The target is a peptidoglycan binding-like domain-containing protein from Brasilonema.

Target sequence: MTDSLVASATPLSVGTTLAAASTQSAVKVDFIGLNSSLNTKAEVKAIQEALNKVATKAGFKAIQVDGVFGPNTEKAVKKFQEHKGLLSDGKVGKRTVTALEISWKSLPKLAQALGIPSNVA

Starting binder sequence: QISEERFEKIFKKIQKIFRKKLIKIQAKAKSPKELSRLRKILVKEMRKELAKYPELNEEQRDFLVNRFAYLNGMR

Predicted starting complex, target first:
Amino acid sequence: MTDSLVASATPLSVGTTLAAASTQSAVKVDFIGLNSSLNTKAEVKAIQEALNKVATKAGFKAIQVDGVFGPNTEKAVKKFQEHKGLLSDGKVGKRTVTALEISWKSLPKLAQALGIPSNVA
Amino acid sequence: QISEERFEKIFKKIQKIFRKKLIKIQAKAKSPKELSRLRKILVKEMRKELAKYPELNEEQRDFLVNRFAYLNGMR
């Protein structure tokens, strides 16, 4: 009991609501996309694999699965988003992940940024 | 430079204007492709409106657009 409360003596980001209200000091990225700081090789690969599974249905050519979010991956995301009626900006957020049917277990850093438990299947 | 209160006030104004427009777009669009195209136009209009606030830098304008898109299930 006491050690858990004492362990919070460090400067905390616990006031998430207050930190989120401070836009001047807390700009956060919540998508995977061209030049996004959230991009990891593993998560970009998972997105590229999922895009390839639906490429024919969504009307784009299969892309290289290299873990690099480049212009070809951006174009594929935009085509998929257009097919699904989402904002076609090439930025992979919650609705794009859900529409691609990717497990959040495969996208832990994006899930954390979006506040989604990554154990959901 | 810009106060937190002023920044949130700008976002509330943006939310009020563009949520109304988004609802109209969703009622009007007759296909997923049309809906996607109209959402892109709405974001362009939002950026033009945000450009009227010289106290915002481009990173702050991008943040507000991304926040709107997230909160309104566009992405």

None of these binders has been made or assayed; all structures and binding effects are predictions.

## Candidate 1

Mutating arginine 75 to tyrosine, in the binder's C-terminal loop, is expected to hurt severely. Arg75 forms a salt bridge with target Asp89 and backbone hydrogen bonds with target Gly93, Arg95 and Thr96. The mutant cannot be placed reliably, plausibly because tyrosine lacks the charge to pair with Asp89. The starting design remains the incumbent.

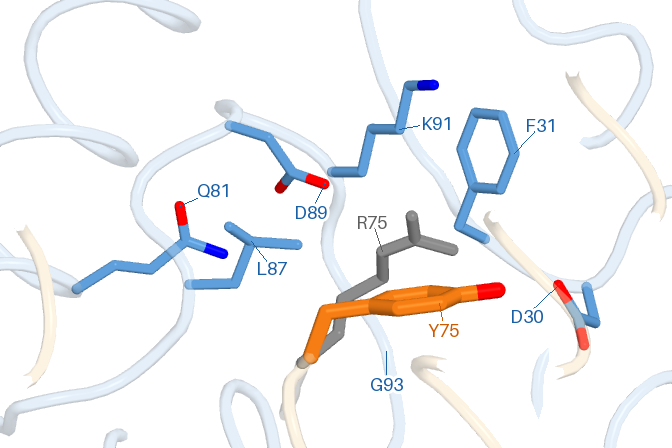
Arginine 75 (gray) to tyrosine (orange), overlaid on the earlier pose, with target residues including Asp89, Lys91 and Gly93 in blue. The close-ups each come from a single predicted structure, whose polar contacts are dashed; the discussion ignores those that don't recur across predictions.

## Candidate 2

Arginine 39 to lysine in helix 2, with glycine 73 to alanine in the terminal loop, is computed to be favorable. Lys39 preserves the hydrogen bond to the target's Gly85 backbone and the contact with Leu87, and adds Leu86, despite approaching the like-charged Arg95. Where Gly73 only grazed target Arg95, Ala73 rests against it and makes a backbone hydrogen bond. Either mutation could be responsible, and both enter the incumbent.

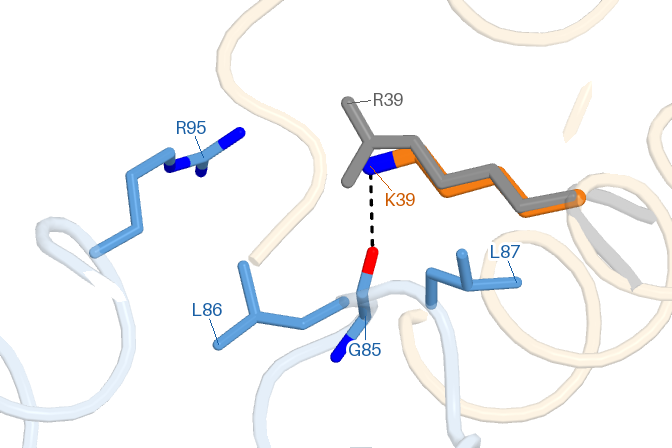
Arginine 39 to lysine near target Gly85, Leu86, Leu87 and Arg95, with the old binder overlaid on the new pose.

## Candidate 3

Phenylalanine 63 to asparagine, in helix 3, is expected to enhance affinity. Phe63 has no stable partner in the incumbent, whereas the small amide hydrogen-bonds to the target's Ala26 backbone. Binder Ile2 and Glu4 also gain hydrogen bonds along target Ser22 to Gln24, suggesting that a polar residue helps seat this loop. This candidate becomes the incumbent.

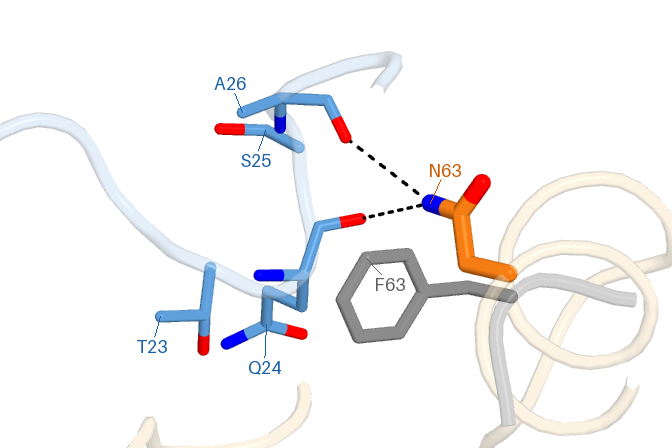
Phenylalanine 63 to asparagine, beside target Thr23 through Ala26.

## Candidate 4

Isoleucine 2 to threonine, near the binder's N-terminus, is predicted to be harmless but no help. Position 2 loses its backbone hydrogen bond to target Gln24, and binder Glu4 loses bonds to the same loop, so these appear dispensable. The incumbent stays.

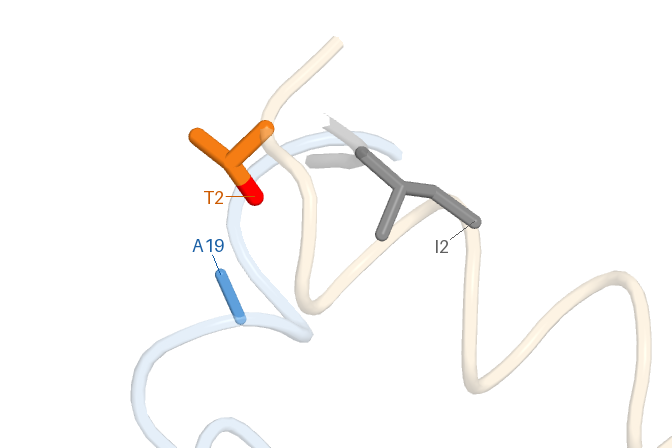
Isoleucine 2 to threonine near target Ala19, with the old binder overlaid on the new pose.

## Candidate 5

Tyrosine 70 to histidine in helix 3, with arginine 75 to methionine, gives a far poorer predicted binder and is dropped. Tyr70 lies against target Leu114 in the incumbent, but no reliable complex emerges for the mutant. Methionine's inability to form the salt bridge with target Asp89 is a likely cause, though histidine may contribute.

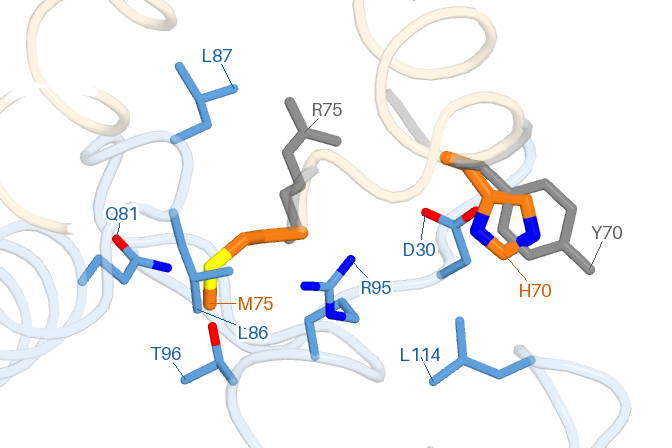
Tyrosine 70 to histidine and arginine 75 to methionine, overlaid on the earlier pose near target Leu87, Thr96 and Leu114.

## Candidate 6

Predicted binding is essentially unchanged by glutamate 4 to leucine in helix 1 with lysine 33 to tyrosine in helix 2. Leu4 trades hydrogen bonds to target Ser22, Thr23 and Gln24 for simple contact with Thr23. Lys33 only brushed target Glu82, while Tyr33 sits against it and hydrogen-bonds to neighboring His83. Gain and loss may cancel; neither mutation is kept.

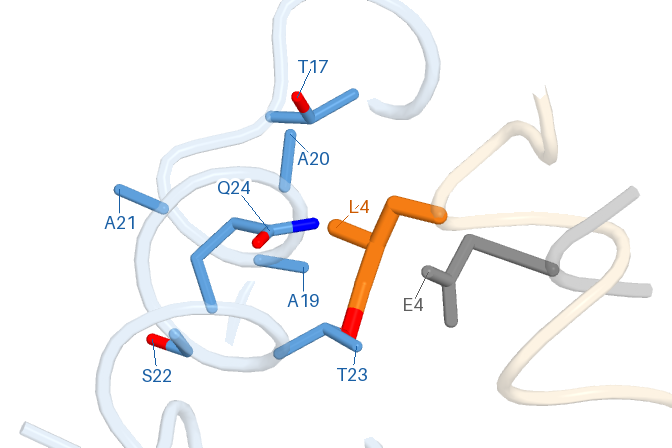
Glutamate 4 to leucine, beside target Ser22, Thr23 and Gln24.

## Candidate 7

Lysine 33 to glycine, with arginine 67 to asparagine in helix 3, is computed to be strongly unfavorable. Both positions make only marginal contact before and after, yet the binder shifts and its Glu4 loses hydrogen bonds. Local contacts do not explain this, although both new residues may weaken their helices. The incumbent stands.

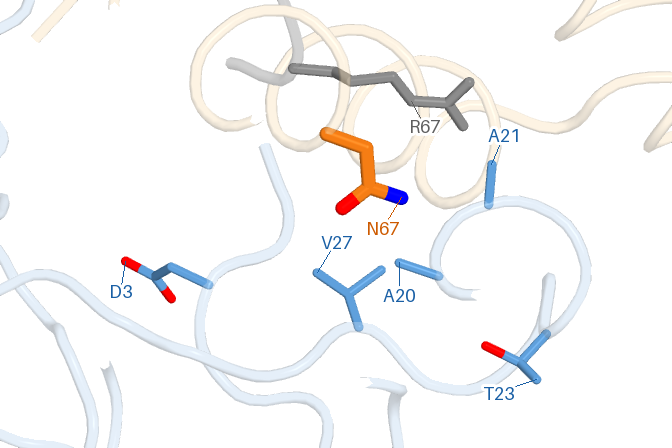
Arginine 67 to asparagine, with target Thr23 and Val27.

## Candidate 8

Lysine 40 to asparagine in helix 2, with alanine 73 to glycine, is predicted to be neutral and is not adopted. Asn40 keeps the contact with target Ser88 and adds a hydrogen bond to its backbone. That may offset the nearly complete loss of contact between position 73 and target Arg95.

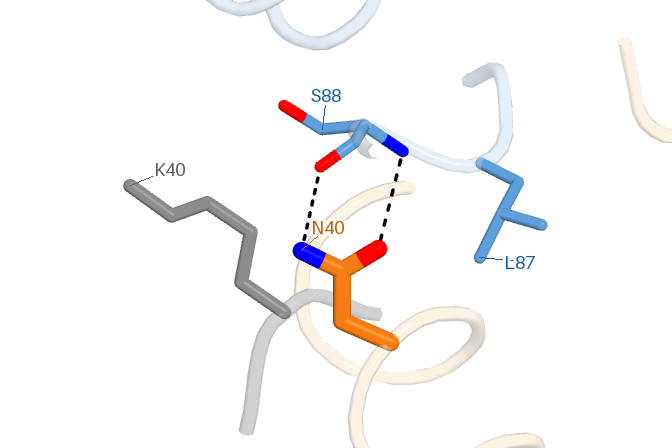
Lysine 40 to asparagine, beside target Leu87 and Ser88.

## Candidate 9

Serine 36 to tyrosine, in helix 2, is expected to reduce affinity sharply. Ser36 fits against target Glu82 and Gly85 and hydrogen-bonds to the Leu86 backbone. An aromatic ring is probably too large for so close an approach, and the mutant finds no dependable binding mode. Serine is retained.

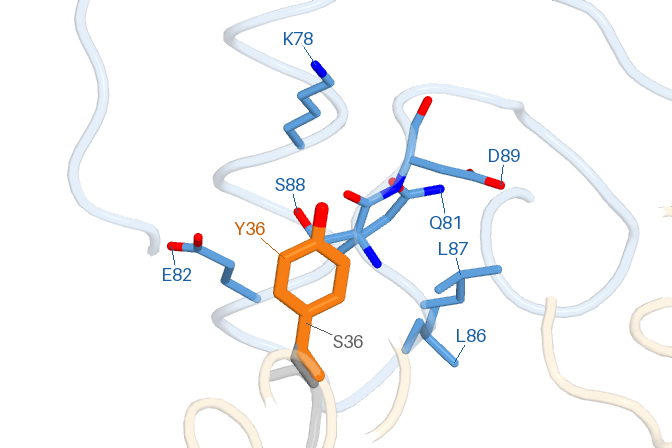
Serine 36 to tyrosine, overlaid on the earlier pose near target Glu82 and Leu86.

## Candidate 10

Proline 32 to methionine in helix 2, with arginine 67 to proline, is predicted to be very harmful and is rejected. In the incumbent, Pro32 contacts target Lys84 and Arg67 skims target Thr23; the mutant's placement is uncertain. Proline within helix 3 could break the helix, but its effect is not isolated.

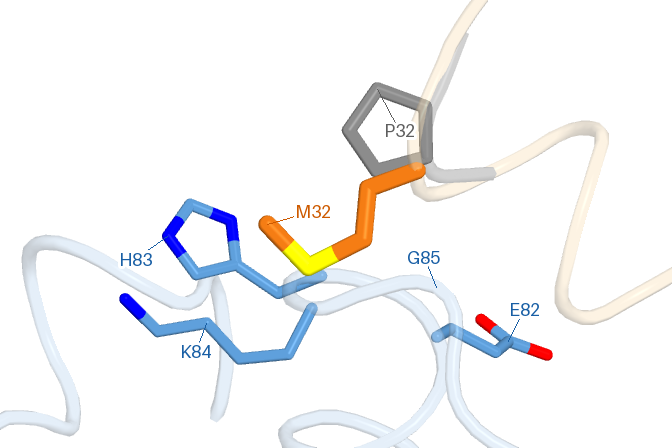
Proline 32 to methionine, overlaid on the earlier pose near target Glu82 through Gly85.

## Candidate 11

Combining lysine 39 to tryptophan with glutamine 60 to arginine, in helix 3, is expected to hurt greatly. Lys39 hydrogen-bonds to the target's Gly85 backbone and Gln60 to target Gln24, whereas the mutant has no trustworthy pose. Since both arginine and lysine make the Gly85 bond, position 39 may need a slender, flexible donor, though Arg60 could also be at fault. Neither mutation is kept.

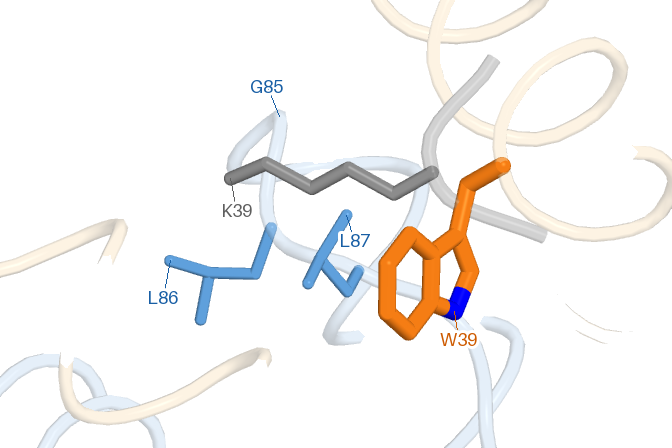
Lysine 39 to tryptophan, with target Gly85, Leu86 and Leu87.

## Candidate 12

Alanine 73 to glutamine leaves predicted affinity about the same. Glutamine keeps both the packing and the hydrogen bond with target Arg95; that bond uses the binder's backbone, so the longer side chain apparently adds little. Alanine stays.

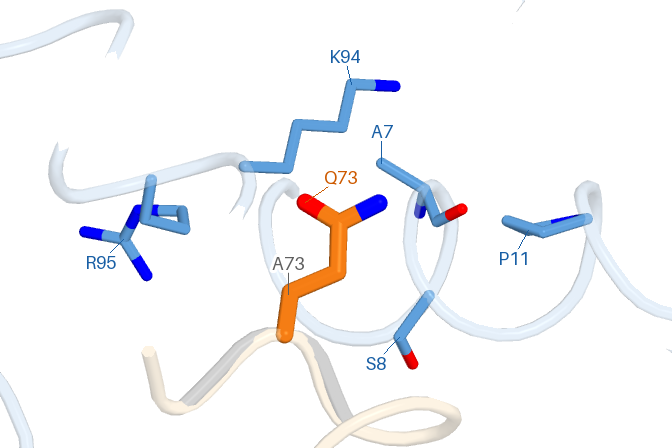
Alanine 73 to glutamine near target Lys94 and Arg95, with the old binder overlaid on the new pose.

## Candidate 13

Alanine 73 to arginine with arginine 75 to methionine is computed to be highly unfavorable and is discarded. No reliable pose results. The pair removes the partner of target Asp89 and puts a positive charge where Ala73 met target Arg95, and either could contribute.

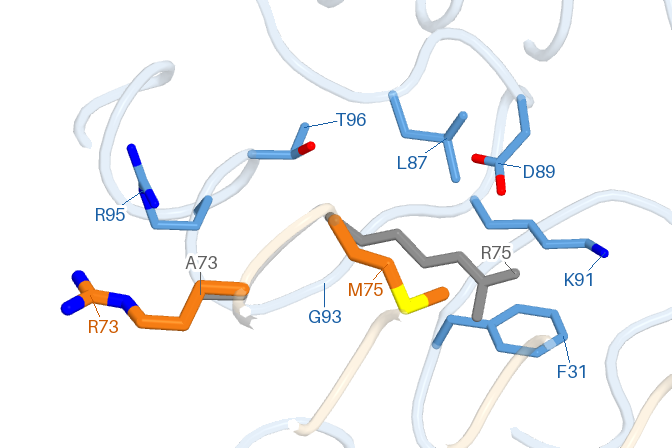
Alanine 73 to arginine and arginine 75 to methionine, overlaid on the earlier pose near target Asp89 and Arg95.

## Candidate 14

With phenylalanine 7 to serine in helix 1 and arginine 75 to histidine, the design is a poorer predicted binder. Ser7 loses the ring's contact with target Gln24, and the binder shifts. His75 keeps backbone bonds to target Gly93 and Thr96, meets Phe31, and replaces the Asp89 salt bridge with a hydrogen bond, perhaps only a partial substitute. The incumbent is unchanged.

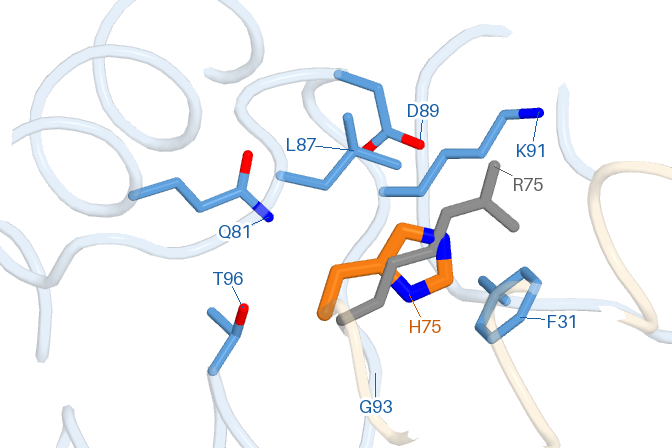
Arginine 75 to histidine, with target Phe31, Asp89, Gly93 and Thr96.

## Candidate 15

Isoleucine 2 to threonine with alanine 73 to methionine is expected to reduce affinity greatly and is rejected. Met73 preserves the contacts with target Arg95, but the binder moves and its positions 2 and 4 lose hydrogen bonds. Thr2 alone was neutral, which implicates methionine or the combination, without a clear explanation in the contacts.

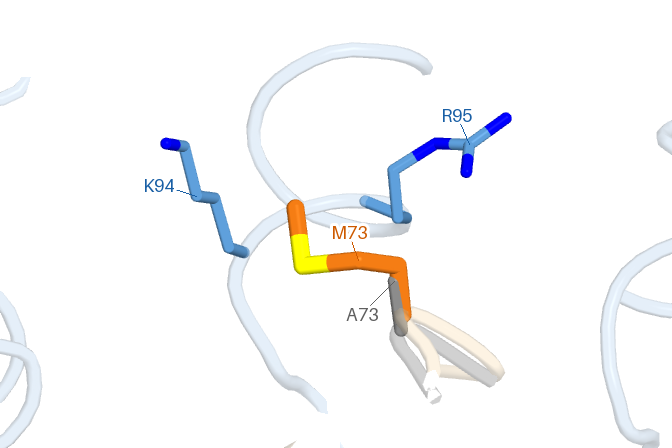
Alanine 73 to methionine, beside target Lys94 and Arg95.

## Candidate 16

Valine 43 to isoleucine in helix 2, with arginine 75 to leucine, is predicted to be very harmful. Ile43 contacts target Leu87 as valine does. Leu75 loses the links to target Asp89, Gly93 and Thr96, making only a backbone bond to Arg95 in a shifted pose, so it is the likelier cause. The incumbent holds.

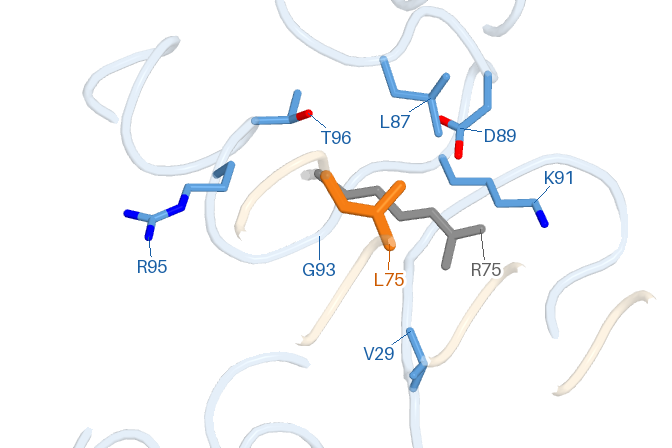
Arginine 75 to leucine, with target Asp89, Gly93, Arg95 and Thr96.

## Candidate 17

Lysine 40 to asparagine with glutamine 60 to aspartate is expected neither to help nor to hurt. Asn40 again gains a hydrogen bond to the target's Ser88 backbone, while Asp60 loses contact with target Gln24. The effects may balance, and neither mutation is carried forward.

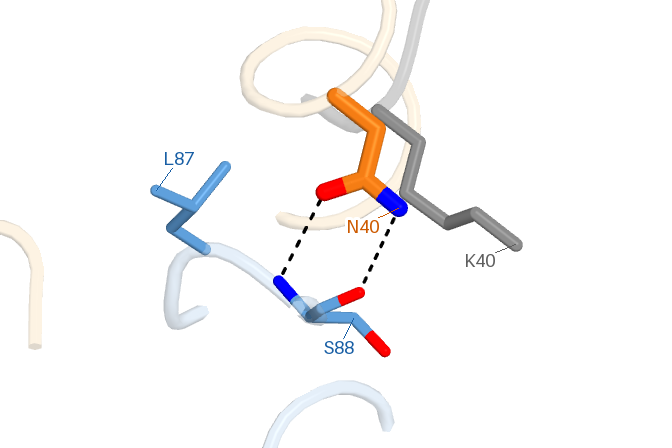
Lysine 40 to asparagine, next to target Leu87 and Ser88.

## Candidate 18

Asparagine 66 to aspartate, in helix 3, is computed to be neutral and is not adopted. A glancing contact with target Lys91 becomes a salt bridge, but binder Glu4 loses hydrogen bonds to target Ser22, Thr23 and Gln24. That loss, or the cost of desolvating the charges, may absorb the gain.

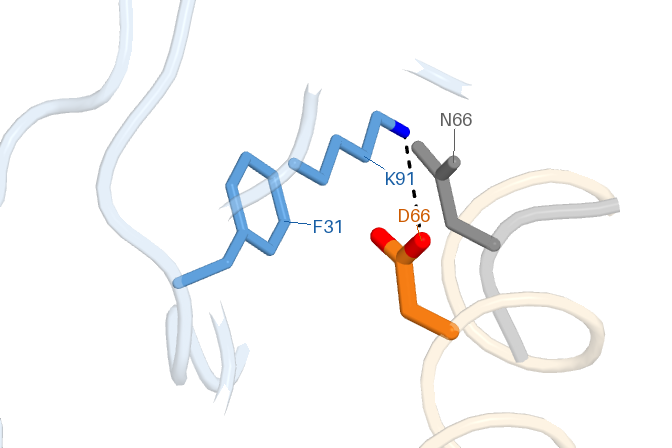
Asparagine 66 to aspartate, with target Phe31 and Lys91.

## Final design

The best design is candidate 3, a far better predicted binder than the start. It carries arginine 39 to lysine, phenylalanine 63 to asparagine and glycine 73 to alanine.

Final sequence: QISEERFEKIFKKIQKIFRKKLIKIQAKAKSPKELSRLKKILVKEMRKELAKYPELNEEQRDNLVNRFAYLNAMR

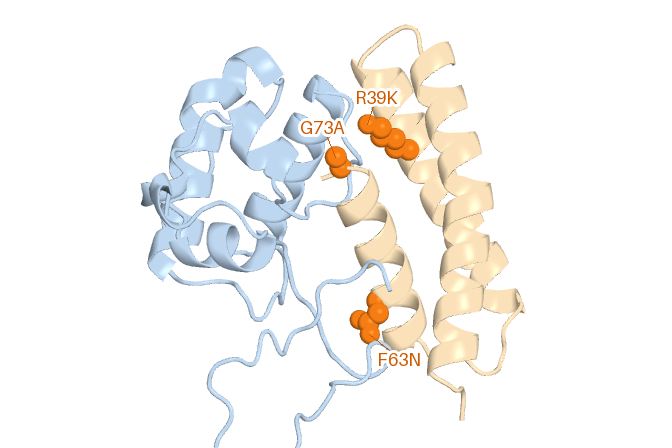
The final complex, with the target pale blue, the binder pale orange and the mutated side chains as orange spheres.

## What the predictions favor

The predictions favor a binder that grips the target's Gly85 to Thr96 segment, largely through that segment's backbone. In the binder's terminal loop, arginine is preferred at 75, where it pairs with target Asp89; every candidate replacing it fares worse, though only tyrosine is tried alone. Binder Met74 and Val43 supply hydrophobic contact with target Leu87. Alanine or glutamine suits position 73, while arginine and methionine appear only in unfavorable pairs.

Along helix 2, the models favor a small hydrogen-bonding residue at 36 and a flexible donor such as lysine at 39. In helix 3, asparagine is preferred over phenylalanine at 63, where it reaches the target's Ala26 backbone. Binder positions 2, 4, 40 and 66 appear more tolerant. The changes to avoid are loss of the charge at 75, bulk at 36 and, less certainly, bulk at 39 or helix-weakening residues at 33 and 67.